Target, copper resistance protein C from Alteromonadaceae: MLKRAALLTVLSLFFATSALAHTSLKTSEPEAGAMLMSSPETLTLNWGSAVNPISVKVKDASGQPVDFSFSPSSEASESFSWSLPSLKPGQYTVSWVAMGKDAHKIQGDFGFMVH

Starting binder, an 82-residue minibinder: SNEEEARALRILYLRQALLYRIELEELRAAKAAGEEGVDEEIEILEDLINFLEFVIAEQPDPEDVRQARREVEEYLAALRAV

The site spans target strands (N52, I54, K57, V97, M99, A103 and K105), neighbouring loops (S74 and D102) and an N-terminal helix. All structures and binding outcomes described here are computed from models of the complex, and none is measured.

The starting binder engages this site mainly through two helices. On helix 1, L12, Y13 and Q16 lie against target M99, D102 and A103, Y20 hydrogen-bonds to the backbone of A103 and K105, and I22 meets target V10. On helix 2, I44, L48, F51 and L52 cover a largely nonpolar patch around target I54, V97 and M99, while E41 and E43 pair with target K105 and K57. Each round modifies the parent, meaning the best design so far.

## Round 1: E41S and F51W

Relative to the parent, E41S with F51W is predicted to bind about the same. Serine at binder position 41 gives up the salt bridge to target K105. The larger W51 stays against target N52, I54 and M99, exchanges S74 for P72 and hydrogen-bonds to the backbone of S73. The pose shifts, bringing binder L12 onto target A103 and breaking the bond from Y20 to that residue. Gains and losses may cancel, or each may matter little. The parent is retained.

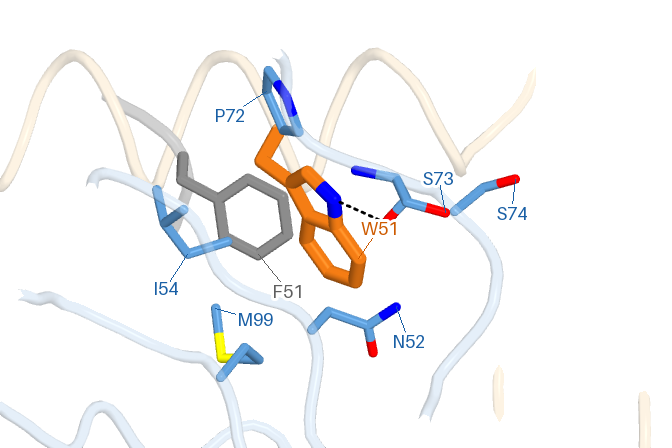
F51W beside target N52, I54, P72, S73, S74 and M99, with the old side chain in gray, the new one in orange and target residues in blue. Dashes in these pictures mark polar contacts in a single prediction; a bond that most other predictions lack is treated as absent in the text.

## Round 2: L18Y and L48K

L18Y with L48K is likely, by prediction, to be highly detrimental to binding. The variant has no reliable pose, so only the parent's contacts can be read. Binder L18 makes no persistent target contact, whereas L48 rests on target I54 and K105. Lysine would place a charge against a nonpolar side chain and beside another lysine. This makes L48K the more plausible cause, although L18Y could also disturb the binder's fold. Neither change is kept.

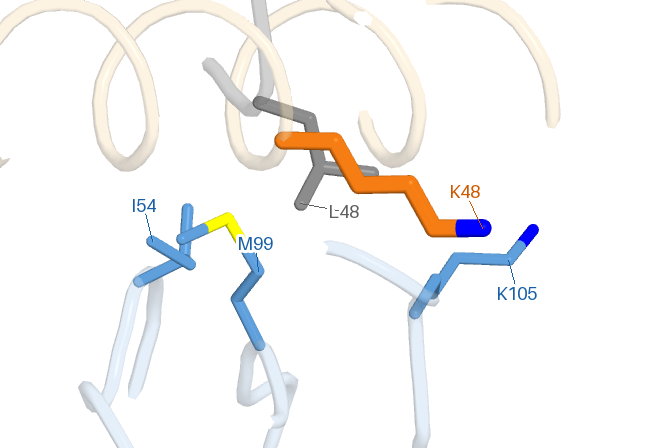
L48K laid onto the earlier design's pose, with target I54, M99 and K105.

## Round 3: F51P

The computed call for F51P is greatly weakened binding. The parent's F51 lies across target N52, I54, S74 and M99, but the variant cannot be placed with confidence. Proline removes the broad side chain and lacks the backbone NH needed for helical hydrogen bonding, so it probably distorts helix 2 where it meets the target. The change is discarded.

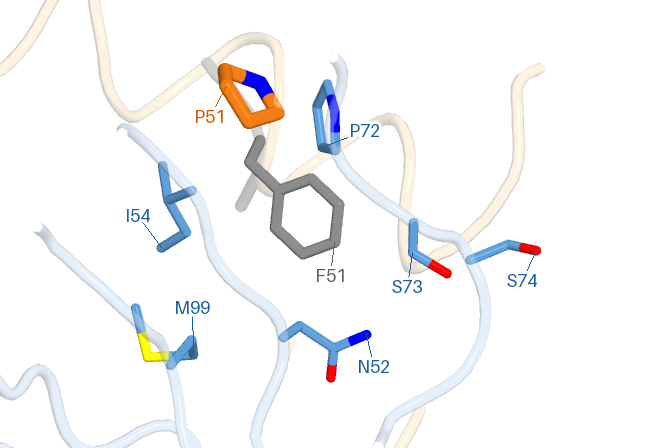
F51P with target N52, I54, P72, S73, S74 and M99.

## Round 4: F51L and Y75H

If F51L and Y75H are made, predicted binding is essentially untouched. Binder L51 reaches the same target residues as phenylalanine (N52, I54, S74 and M99), and a shift in pose brings binder F54 against target S74. Position 75, on helix 3, has no stable target contact with either side chain. The result suggests that a helix-compatible hydrophobic residue suffices at position 51. The parent stands.

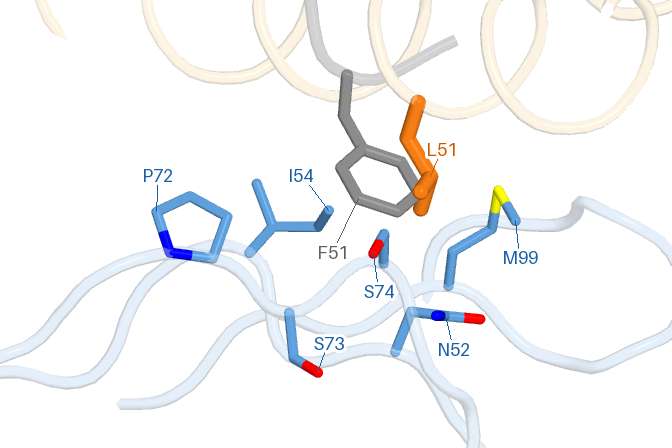
F51L with target N52, I54, P72, S73, S74 and M99.

## Round 5: I56L

I56L reads as a gain in predicted affinity. Neither side chain at this helix 2 position touches the target consistently, so direct contacts do not explain the result. The pose does shift, and leucine, which suits a helix better than β-branched isoleucine, may alter how the helix is seated. I56L is carried forward in the new parent.

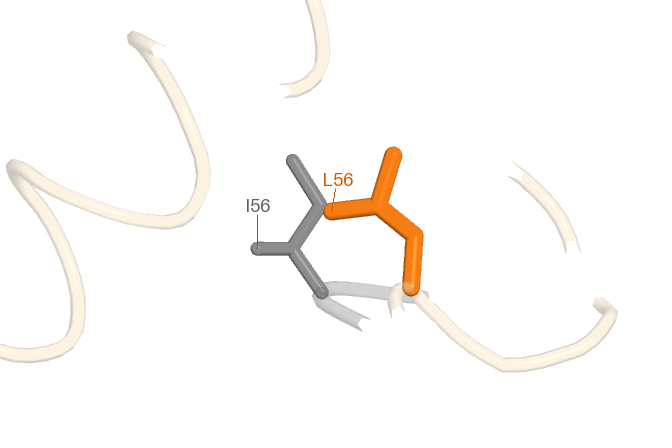
I56L, with no target residue close enough to be drawn.

## Round 6: Y13Q and L27A

Checked in silico, Y13Q with L27A looks like a large downgrade. No dependable pose is obtained. In the parent, Y13 leans on target A103, while L27, farther along helix 1, has no lasting target contact. Glutamine removes an aromatic surface from the interface, and alanine removes bulk that may support the binder's fold. This round cannot separate the two effects, and both changes are dropped.

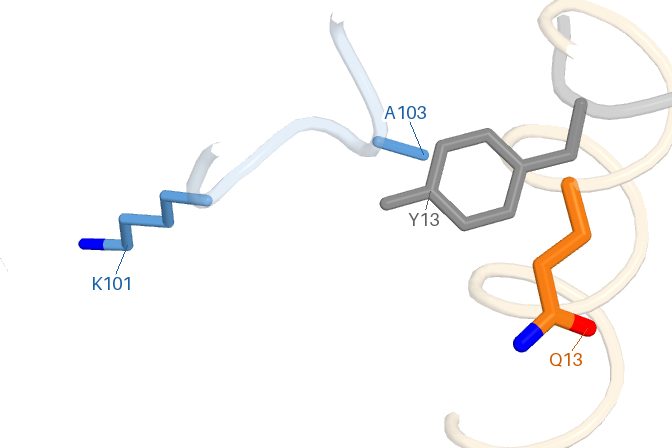
Y13Q with target K101 and A103.

## Round 7: Y13Q and V65I

Relative to the parent, Y13Q with V65I probably binds the same in the model. Binder Q13 only grazes target K101 and A103, while L52 gains contact with A103. Position 65, on helix 3, stays out of the interface. Since glutamine is tolerated here, the loss in round 6 probably arises from L27A or from that particular combination. The parent is unchanged.

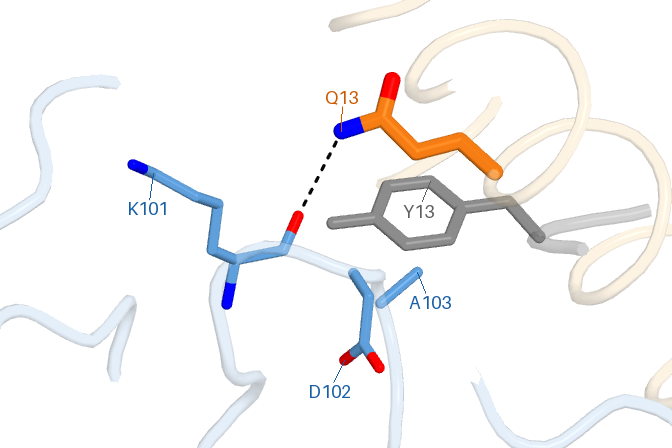
Y13Q with target K101, D102 and A103.

## Round 8: Y13Q and L52V

Y13Q with L52V is predicted to be beneficial for binding. Where tyrosine only leaned on target A103, Q13 now hydrogen-bonds to the backbone of K101 and lies against D102 and A103. The smaller V52 keeps the contact with target M99. The pose shifts, and binder L9, L19 and Y20 gain contacts with target K101, F15 and K105, respectively.

A flexible amide suits the exposed backbone of a loop, but Q13 does not form this bond in round 7. One interpretation is that reduced bulk at position 52 lets helix 1 settle where glutamine can reach. L52V is not tested alone, so the credit belongs to the pair, and both enter the parent.

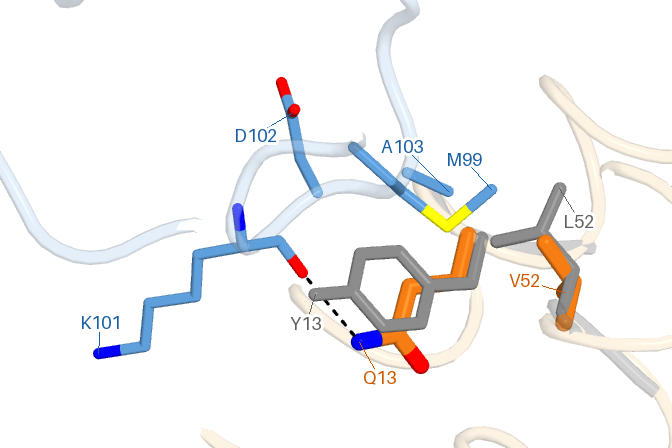
Y13Q and L52V, with the old binder laid onto the new pose, beside target M99, K101, D102 and A103.

## Round 9: Q13D and Q16N

For Q13D with Q16N, the prediction is severely weakened binding. The variant yields no credible pose. In the parent, Q13 bonds to the backbone of target K101, and Q16 lies against A103 and H104. Both replacements are shorter and less favourable in a helix. Aspartate also loses the amide hydrogen-bond donor and brings a negative charge near target D102. Either change could be responsible, and neither is adopted.

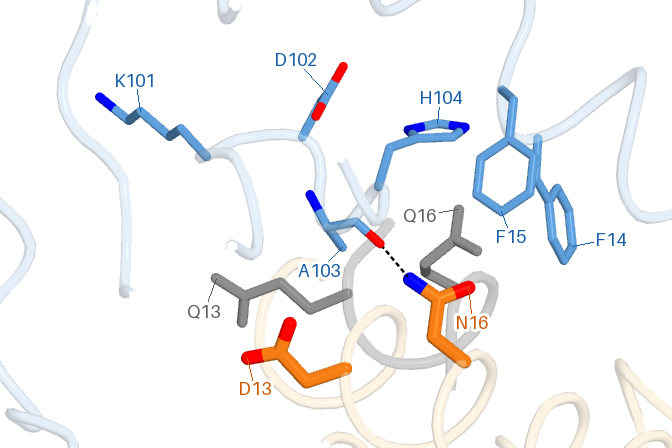
Q13D and Q16N with target F14, F15, K101, D102, A103 and H104.

## Round 10: E23D and E43Q

With E23D and E43Q in place, modelled binding is about as before. Binder position 23 has no regular target contact in either form. Neutral Q43 loses the salt bridge to target K57, and binder L19 leaves target F15. As in round 1, a salt bridge disappears without a net penalty, perhaps because water competes well for exposed charges. The parent is retained.

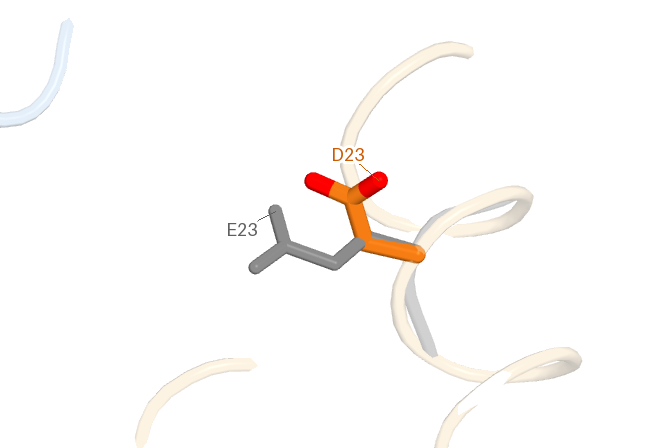
E23D, with the old binder laid onto the new pose and no target residue near enough to draw.

## Round 11: F51L

F51L alone probably makes no real difference to predicted affinity. Leucine keeps target N52, I54 and M99 and trades P72 for S74. In the shifted pose, binder V52 reaches target A103, and F54 replaces V55 against target S74. The contact of binder L19 with target F15 and the salt bridge from E43 to target K57 are lost. The isolated change supports the view that position 51 needs no aromatic ring, but it offers no advantage and F51 stays.

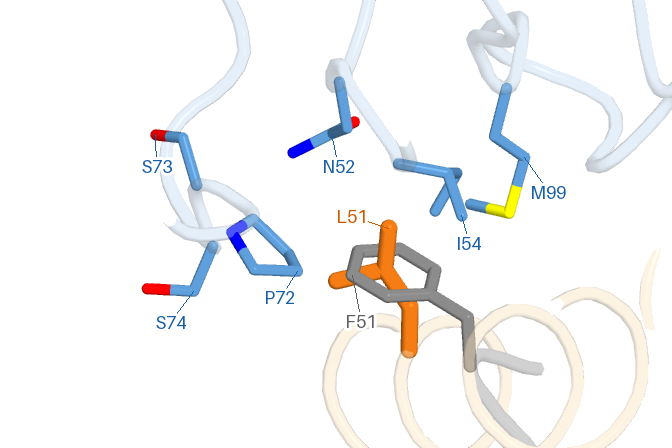
F51L with target N52, I54, P72, S73, S74 and M99.

## Round 12: E26M

In silico, E26M looks neutral. Neither glutamate nor methionine holds a steady target contact from this helix 1 position, so the added hydrophobic surface apparently finds no partner. Binder Y75 loses its contact with target L11 at no evident cost. The change is not kept.

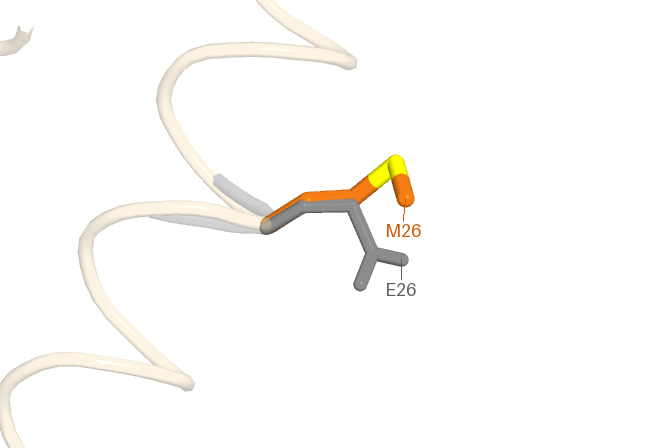
E26M, with the old binder laid onto the new pose and no target residue within drawing range.

## Round 13: L48I

Relative to the parent, L48I is predicted to bind worse. Isoleucine still meets target I54 and K105 but no longer reaches M99. On helix 1, Q13 loses target D102, and Y20 loses both its bond to the A103 backbone and its packing against K105. New contacts from binder I44 to target K105 and from L56 to target S74 evidently do not compensate. Because the two side chains are isomers, shape is the likely cause: branching nearer the backbone seems to fit this patch less well and to unsettle the neighbouring helix. L48 is retained.

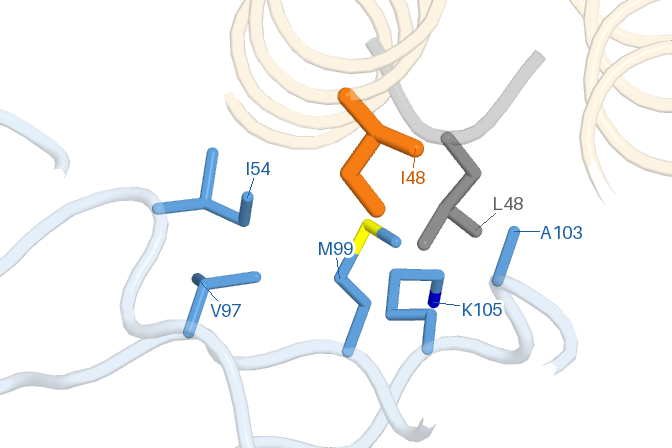
L48I with target I54, V97, M99, A103 and K105.

## Round 14: L9M and R15L

L9M with R15L is expected to be detrimental to binding. Binder M9 touches target K101 and D102, as leucine does, and position 15 has no consistent target contact before or after. The pose shifts, with binder F54 replacing V55 at target S74, L19 leaving target F15 and E43 releasing target K57. The same rearrangement carries no penalty in round 11, so the contacts do not explain this loss. Both changes are set aside.

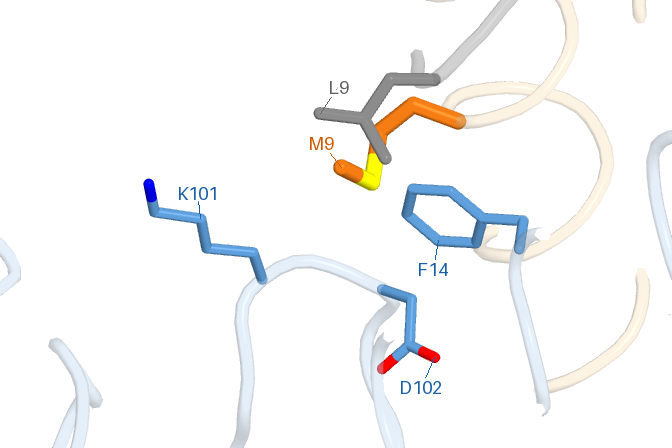
L9M, with the old binder laid onto the new pose, beside target F14, K101 and D102.

## Round 15: E58P

The computed call for E58P is improved binding. Position 58 lies in the loop after helix 2 and makes no stable target contact with either residue. Nearby, binder L56 gains contact with target M99, while L19 and Y75 lose target F15 and L11. Proline may stiffen the loop and hold the end of helix 2 against the target, in contrast to its apparent disruption of the helix at position 51. E58P joins the parent.

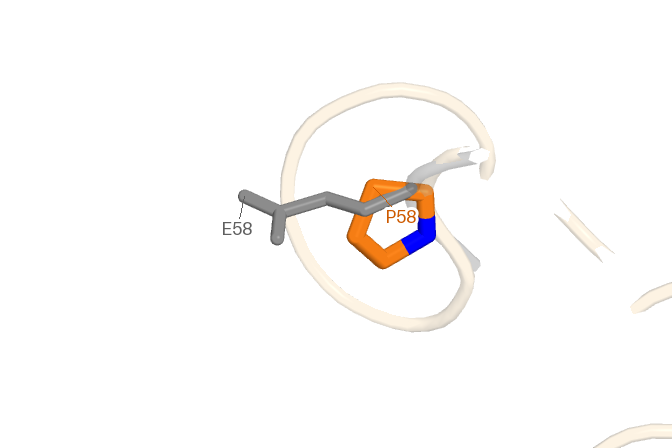
E58P, with no target residue close enough to be drawn.

## Round 16: L9D

If L9D is made, binding is predicted to be compromised. The parent's L9 rests against target K101 and D102, whereas aspartate keeps no steady contact and does not pair with the lysine. Binder L56 also loses target A103. The short, charged side chain probably fails to cover the loop and may be repelled by D102. L9 is retained.

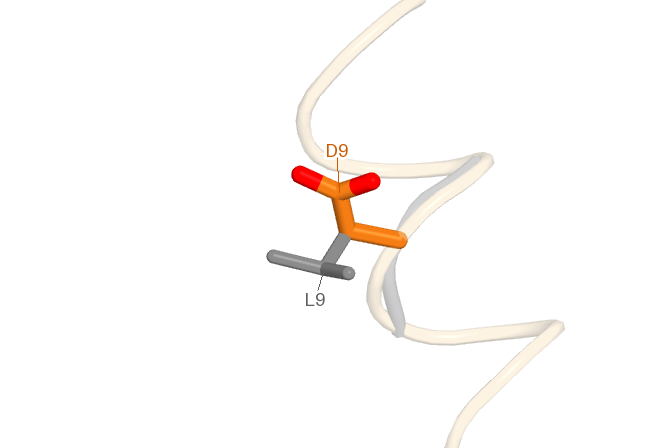
L9D, with the old binder laid onto the new pose and no target residue near enough to draw.

## Final design

The best design overall is the round 15 variant: SNEEEARALRILQLRQALLYRIELEELRAAKAAGEEGVDEEIEILEDLINFVEFVLAPQPDPEDVRQARREVEEYLAALRAV

It carries Y13Q, L52V, I56L and E58P. Its interface is modelled with confidence, and it is predicted to bind far better than the starting design.

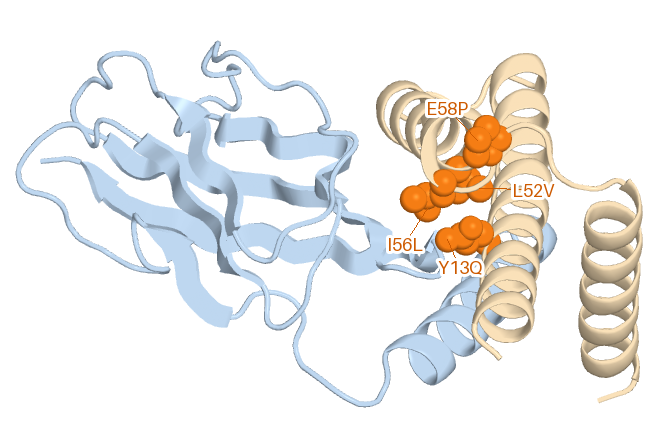
The whole final complex, with the target in pale blue, the binder in pale orange and side chains that differ from the start as orange spheres.

## What the predictions favor

The predictions favor a hydrophobic face on helix 2 over target I54, V97 and M99, formed by binder I44, L48, F51, V52 and L56. Position 48 prefers leucine even to isoleucine. Position 51 is more permissive, accepting phenylalanine, leucine and, alongside E41S, tryptophan. Leucine at 56 and proline in the loop at 58 each help, apparently through the placement of the helix.

Along target K101 to K105, the predictions favor nonpolar cover from binder L9 and L12, together with polar side chains long enough to reach the target backbone. Q13, paired with V52, bonds to K101, Q16 lies against A103 and H104, and Y20 bonds to A103 and K105. At the margins, binder E40 pairs with target K57 and K59, and L19, E26 and Y75 touch the target's N-terminal helix. The salt bridges from E41 and E43 appear dispensable, and the roles of I44, L12, Y20 and E40 are not tested by substitution.

The clearest things to avoid are proline at binder position 51, isoleucine at 48 and aspartate at 9. Paired changes also argue, less conclusively, against a positive charge at 48, shortening the glutamines at 13 and 16, and trimming L27.